# A minibinder for a GntR family transcriptional regulator from Bacillus mycoides

Target: MRIDFKFNIPIYIQITEFIKNQITSGYLKPGDKLASVRELEDQLQVSSNTIQHAFRELEKEDIIIISRGRGRYVTNNLDKISRLCKTRERELVSSFINGMEDLGFVKEEIFSTTLSFVKGNL

Starting binder: SRERVVRQFRELLEFLQRRLRFRNGGRLSEEDRAMLDELFEKFDRYEADGSDEELISLFADVLSYIAEVFQ

Folding the sequences together gives this model.
Amino acid sequence: MRIDFKFNIPIYIQITEFIKNQITSGYLKPGDKLASVRELEDQLQVSSNTIQHAFRELEKEDIIIISRGRGRYVTNNLDKISRLCKTRERELVSSFINGMEDLGFVKEEIFSTTLSFVKGNL
Amino acid sequence: SRERVVRQFRELLEFLQRRLRFRNGGRLSEEDRAMLDELFEKFDRYEADGSDEELISLFADVLSYIAEVFQ
Repeated sequence: MRIDFKFNIPIYIQITEFIKNQITSGYLKPGDKLASVRELEDQLQVSSNTIQHAFRELEKEDIIIISRGRGRYVTNNLDKISRLCKTRERELVSSFINGMEDLGFVKEEIFSTTLSFVKGNL
Repeated sequence: SRERVVRQFRELLEFLQRRLRFRNGGRLSEEDRAMLDELFEKFDRYEADGSDEELISLFADVLSYIAEVFQ
């Protein structure tokens, strides 16, 4: 398992995004146990402090839960997971819209299509 | 580029499929499978034909499905 870390983004942020993507893709399910700090340190070749920082951020967001003496687990709060999935959906839709602009669609055509969709689904 | 748009749309369809599996405990319902099969078939035709109108229509279909199922 690898992450191709980018220079201009803090590594702990990239680790949080990696774990969130595992959750939104369904690879990590509600209640699943996360890899330990040591396991991630070995797999990602990143200091334990950086991994712990990423875990603290995920804990603050209530996406993972500490079970004292047992490790860290994906939350069972399905509303939290659903919101995370919706964020990922918006990112993918936005990326596609940007790609359509690269093909030469004017923003008005893309907006009109999106607006028709919203109106049709009220 | 057209190649990038194709990759981005495929990624969106694959995410939708995984999201539906996650919602249903790792399986697709018969209705969801039929809908995804239709979307992937339309996407395959777009890749072969290359019509901009088909891409817009397919995107509208994907948005409609997302709104119906997840909203």

All structures and effects described here are model predictions, untested by experiment.

## Helix 3 and the middle of helix 1

The first mutant changes the binder from R to Q at position 18, I to L at 56, D to E at 61 and S to A at 64. R18 touches target S25 and I56 target F105, while D61 and S64 lack steady contacts. The combination scores above the start and becomes the best design so far. Q18 keeps its contact, L56 extends to target M100, I110 and T113, and E61 and A64 meet target F117. Fuller coverage of this largely nonpolar surface probably helps, though no single substitution can be credited.

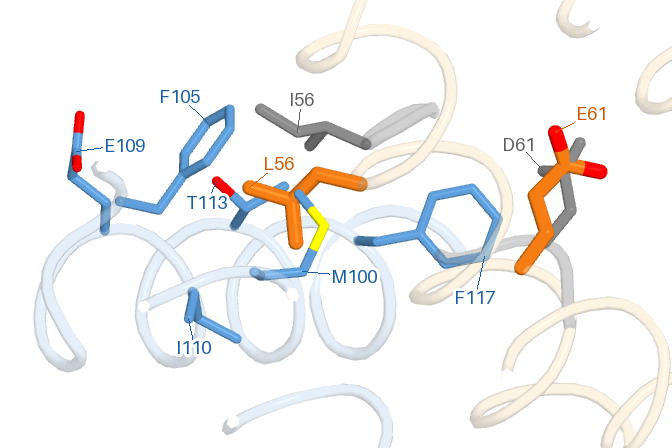
I to L at position 56 and D to E at 61 near target F105 and F117, with old side chains gray, new ones orange and target residues blue. In every panel, a dashed line is a polar contact in that particular model; the discussion ignores those that don't recur across predictions.

L to A at position 55 shortens a side chain resting on target F96. This is predicted to be damaging. A55 only grazes target M100 and L103, and binder V5 and Q8 also lose F96, suggesting that the leucine supports neighboring packing.

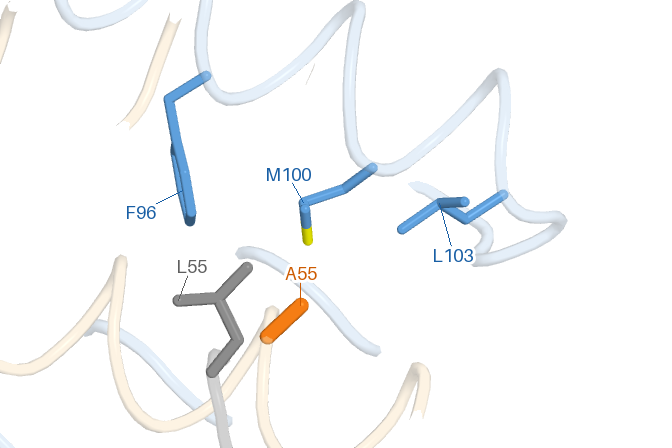
L to A at position 55, near target F96, M100 and L103.

Q to N at position 8 accompanies two reversions, L to I at 56 and E to D at 61. Q8 touches target F96 and hydrogen-bonds to the S95 backbone, L56 contacts the patch around target F105, and E61 meets target F117. The mutant scores below the best design so far. N8 loses the hydrogen bond and F96, I56 loses target I110 and T113, and D61 has no steady partner. Reduced reach may be the common cause.

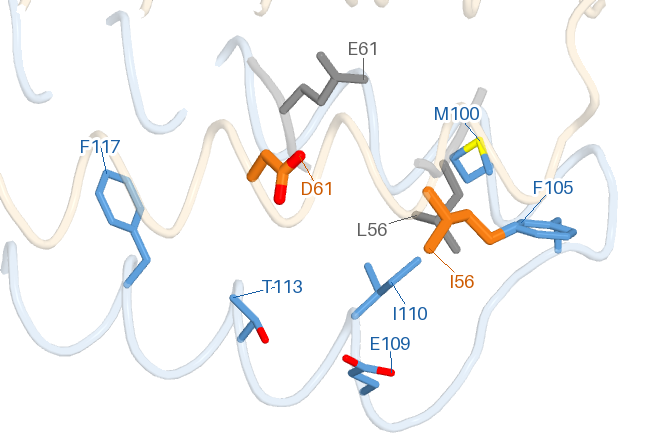
L to I at position 56 and E to D at 61, near target I110, T113 and F117.

Q to A at position 8 tests the same hydrogen-bonding glutamine alone. It is predicted to be tolerated, without gain, so Q8 stays. A8 still lies against target S95 and F96, implying that the hydrogen bond is dispensable.

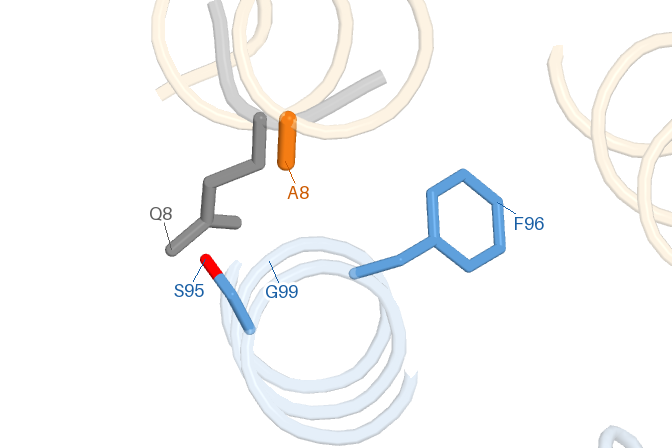
Q to A at position 8, beside target S95 and F96.

## Around target F96 and the helix ends

The next mutant has R to M at position 2, D to S at 52 and F to V at 59. R2 brushes target L103, D52 touches target L103 and F105, and F59 lies against target F96 and I97. It scores far below the best design so far. No reliable complex is modelled; valine may be too small to replace the ring in this hydrophobic site.

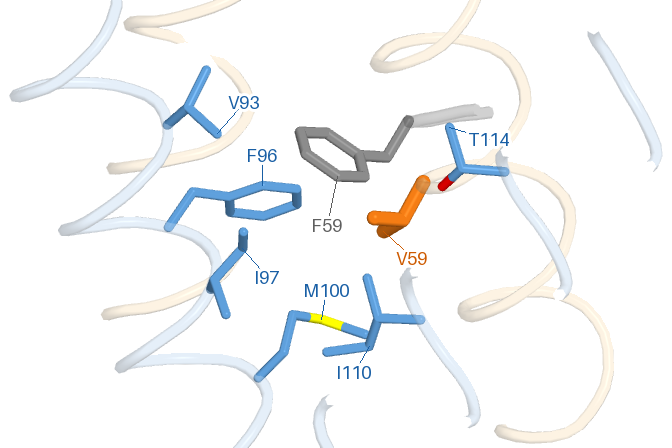
F to V at position 59, near target F96 and I97.

S to I at position 1, V to A at 5, F to H at 9 and E to P at 53 come together. S1 skims target D102 and L103, V5 and F9 share target F96, and E53 meets target F105. The set is predicted to be severely damaging. The binder's placement becomes uncertain, possibly because smaller or more polar side chains cover F96 poorly.

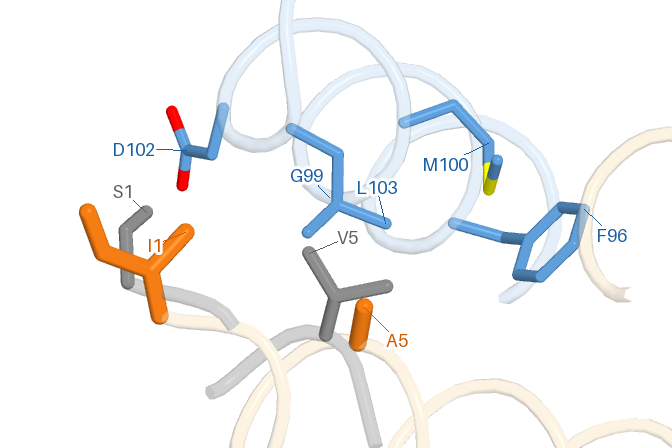
V to A at position 5 and S to I at 1, near target F96 and L103.

Another mutant combines S to E at position 1, R to D at 2, F to M at 22 and E to D at 61. S1 and R2 lie loosely by target L103, F22 touches target G26, and E61 target F117. The score falls far below the best design so far. With no dependable structure, the cause is unclear, although new acidic residues near target D102 could be repelled.

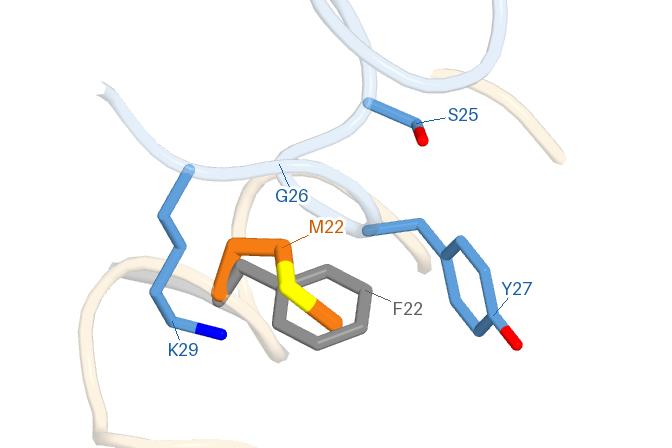
F to M at position 22, overlaid on the earlier pose near target G26.

Q to K at position 8 joins F to V at 59 and E to D at 61, altering residues that touch target S95, F96, I97 and F117. The prediction is again severely damaging. The complex cannot be placed confidently, and the recurrence of V59 suggests, without proving, a need for the ring.

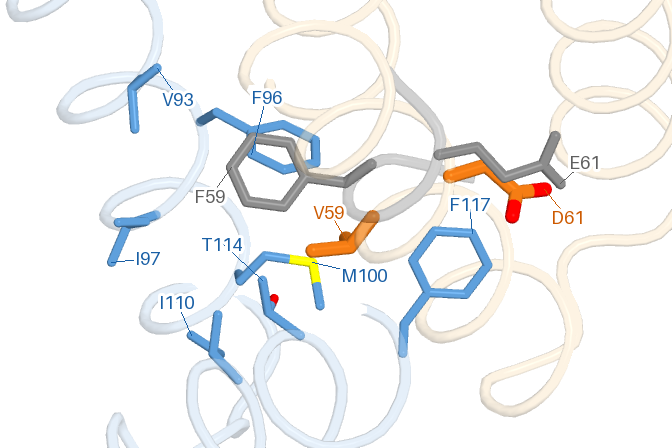
F to V at position 59 and E to D at 61, near target F96 and F117.

## Helix 3 and the end of helix 1

R to T at position 19, F to L at 59 and L to F at 63 replace contacts with target C85, F96 and I97, and T114, respectively. This mutant scores far below the best design so far. No trustworthy arrangement emerges, suggesting that shape matters as well as hydrophobicity, though T19 could also contribute.

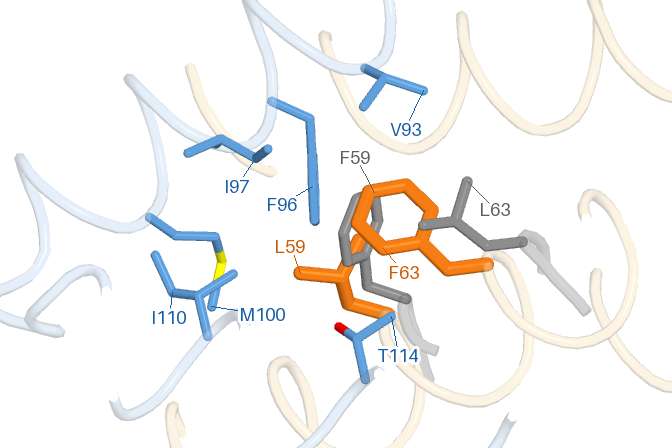
F to L at position 59 and L to F at 63, near target F96 and T114.

The following mutant carries S to G at position 1, R to M at 19, A to H at 60 and L to Q at 63. S1 grazes target D102 and L103, while R19, A60 and L63 touch target C85, F117 and T114, respectively. Together they are predicted to be highly damaging. The binding geometry is unresolved; histidine may crowd F117, and glutamine adds polarity to a nonpolar contact.

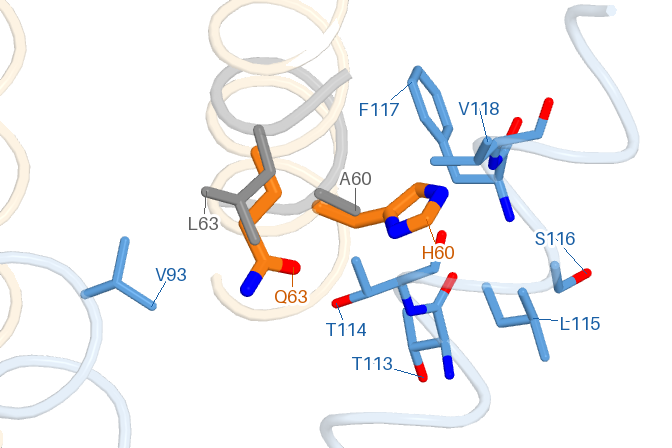
L to Q at position 63 and A to H at 60, overlaid on the earlier pose near target T114 and F117.

F to I at position 22, F to Y at 40 and D to N at 52 are tested together. F22 touches target G26, F40 has no steady partner, and D52 meets target L103 and F105. The mutant scores level with the best design so far and is set aside. I22 skims target T24 and G26, Y40 remains uninvolved, and N52 keeps F105, so the charge at 52 seems unnecessary.

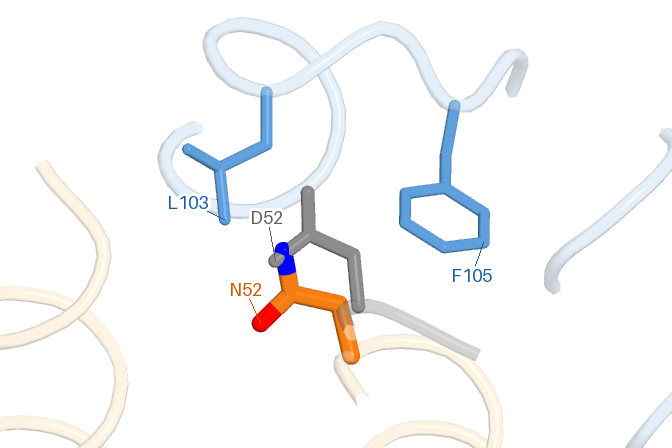
D to N at position 52, beside target L103 and F105.

F to Y at position 9, Q to P at 18 and F to W at 22 alter contacts with target F96, S25 and G26, respectively. Severe damage is predicted. No credible complex results. Proline within helix 1 could break its backbone hydrogen bonding, but the larger rings may also interfere.

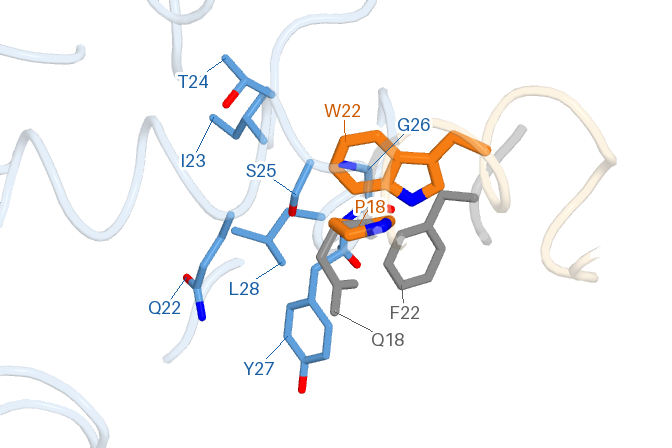
F to W at position 22 and Q to P at 18, overlaid on the earlier pose near target S25 and G26.

## The flanks near target G26 and F105

The next substitutions are F to N at position 22, L to Y at 55, L to R at 56 and I to T at 66. The old residues touch, in order, target G26, F96, the F105 patch and, faintly, E89. The mutant is predicted to be tolerated but is not adopted. The binder shifts: N22 hydrogen-bonds to the backbone of target S25, Y55 meets target L103, R56 forms a salt bridge with target E109, and T66 brushes target V93. New polar interactions may offset lost packing.

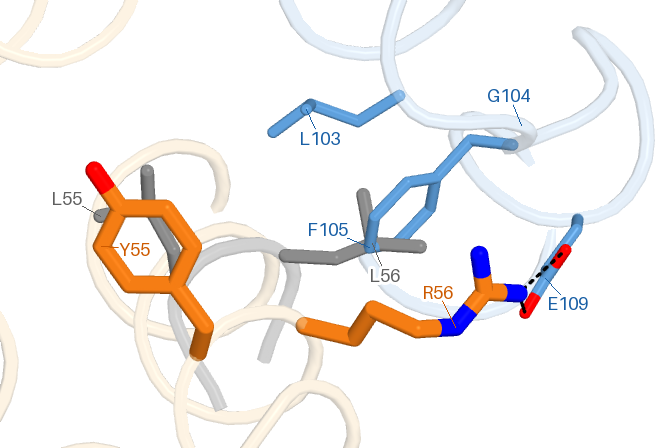
L to R at position 56 and L to Y at 55 near target E109 and L103, with the old binder overlaid on the new pose.

R to Q at position 19, D to P at 52 and F to M at 70 follow. R19 touches target C85, D52 meets target L103 and F105, and F70 has no steady contact. The combination is predicted to be advantageous and is carried forward. Q19 and P52 retain those partners, M70 reaches target C85, K86 and E89, and binder L12 gains target V93 and F96. Flexible methionine may fit better, and proline often suits a helix start, but their effects are not separated.

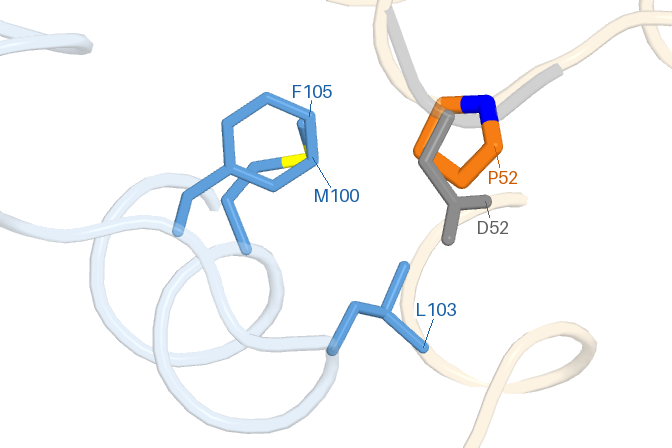
D to P at position 52, near target L103 and F105.

F to I at position 22 now comes alone, replacing a ring that here touches target T24, G26 and C85. It scores above its parent and becomes the best design so far. I22 keeps only G26, while binder Q19 trades target C85 for a hydrogen bond to the T24 backbone. The smaller side chain may make room for this bond, which could explain why I22 brought no gain in the earlier mutant bearing R19.

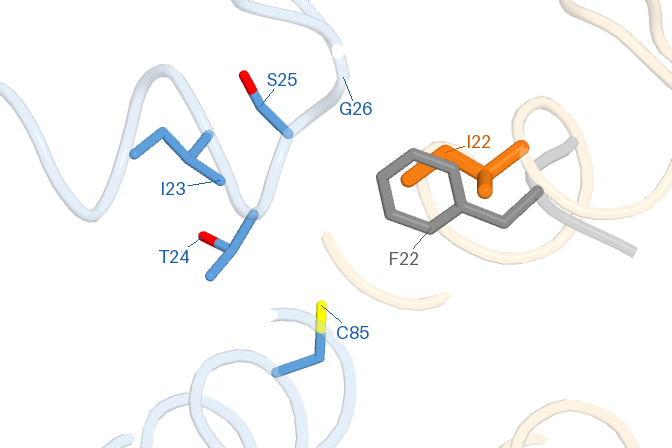
F to I at position 22, near target T24, G26 and C85.

## The central patch and its margins

L to N at position 55, L to E at 56, F to A at 59 and E to D at 61 replace residues touching target F96, the F105 patch and F117. The mutant scores far below the best design so far. Its placement is unreliable, plausibly because helix 3 loses much of its hydrophobic face and E56 puts negative charge near target E109.

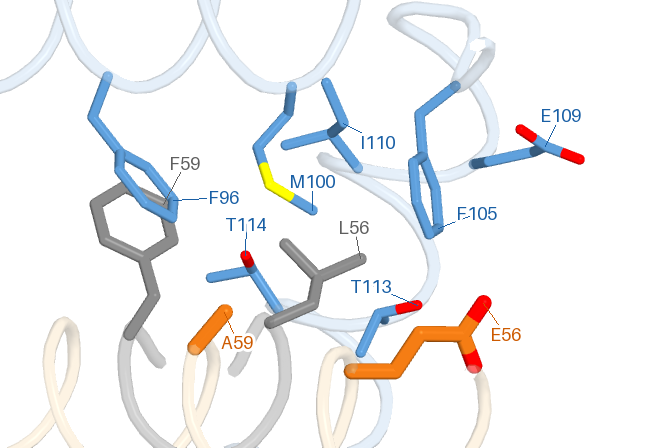
L to E at position 56 and F to A at 59, overlaid on the earlier pose near target F96 and E109.

F to L at position 9, E to D at 11, I to V at 22 and I to V at 66 shrink residues touching target F96, L92, G26 and E89, respectively. They are predicted to be tolerated, with no gain, and are not kept. L9 and V66 retain their partners, while D11 and V22 make only glancing contact. Binder L12 and L55 lose target F96, but F59 and L63 gain target V93, perhaps compensating.

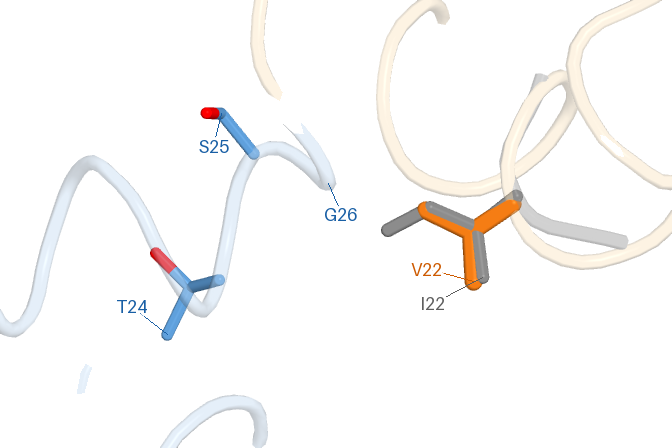
I to V at position 22, near target T24, S25 and G26.

## What the target favors

The best design overall scores far above the start and carries Q18, Q19, I22, P52, L56, E61, A64 and M70: SRERVVRQFRELLEFLQQQLRIRNGGRLSEEDRAMLDELFEKFDRYEADGSPEELLSLFAEVLAYIAEVMQ

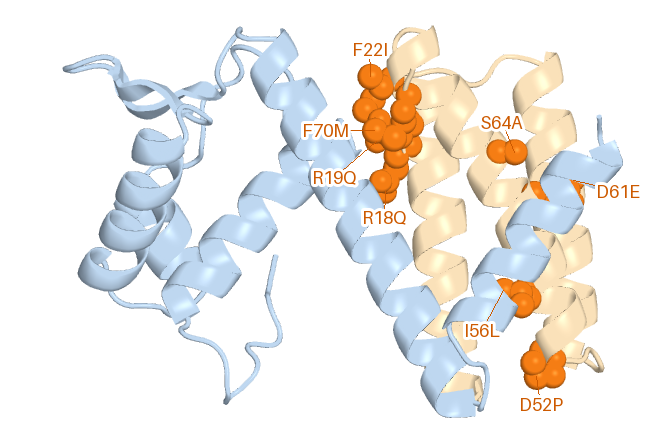
The final complex, with the target pale blue, the binder pale orange and side chains differing from the start as orange spheres.

The predictions favor a hydrophobic face around target F96, supplied by binder V5, F9, L12, L55 and F59. Position 55 appears to need more bulk than alanine, and every replacement of F59 scores poorly, though always alongside other substitutions. Leucine seems acceptable at 9. Binder L56 suits the target patch of M100, F105, I110 and T113, with arginine tolerated in a shifted pose, while small A60 and long E61 meet target F117.

At the margins, the models favor binder I22 alongside Q19 near target T24 and G26, and M70 near target C85. Binder R4 keeps a salt bridge with target D102, whereas the hydrogen bond from Q8 appears optional. The predictions argue against stripping nonpolar bulk from the center and, more tentatively, against D61, bulk at 60, proline within helix 1 and added acidic residues near target D102 or E109.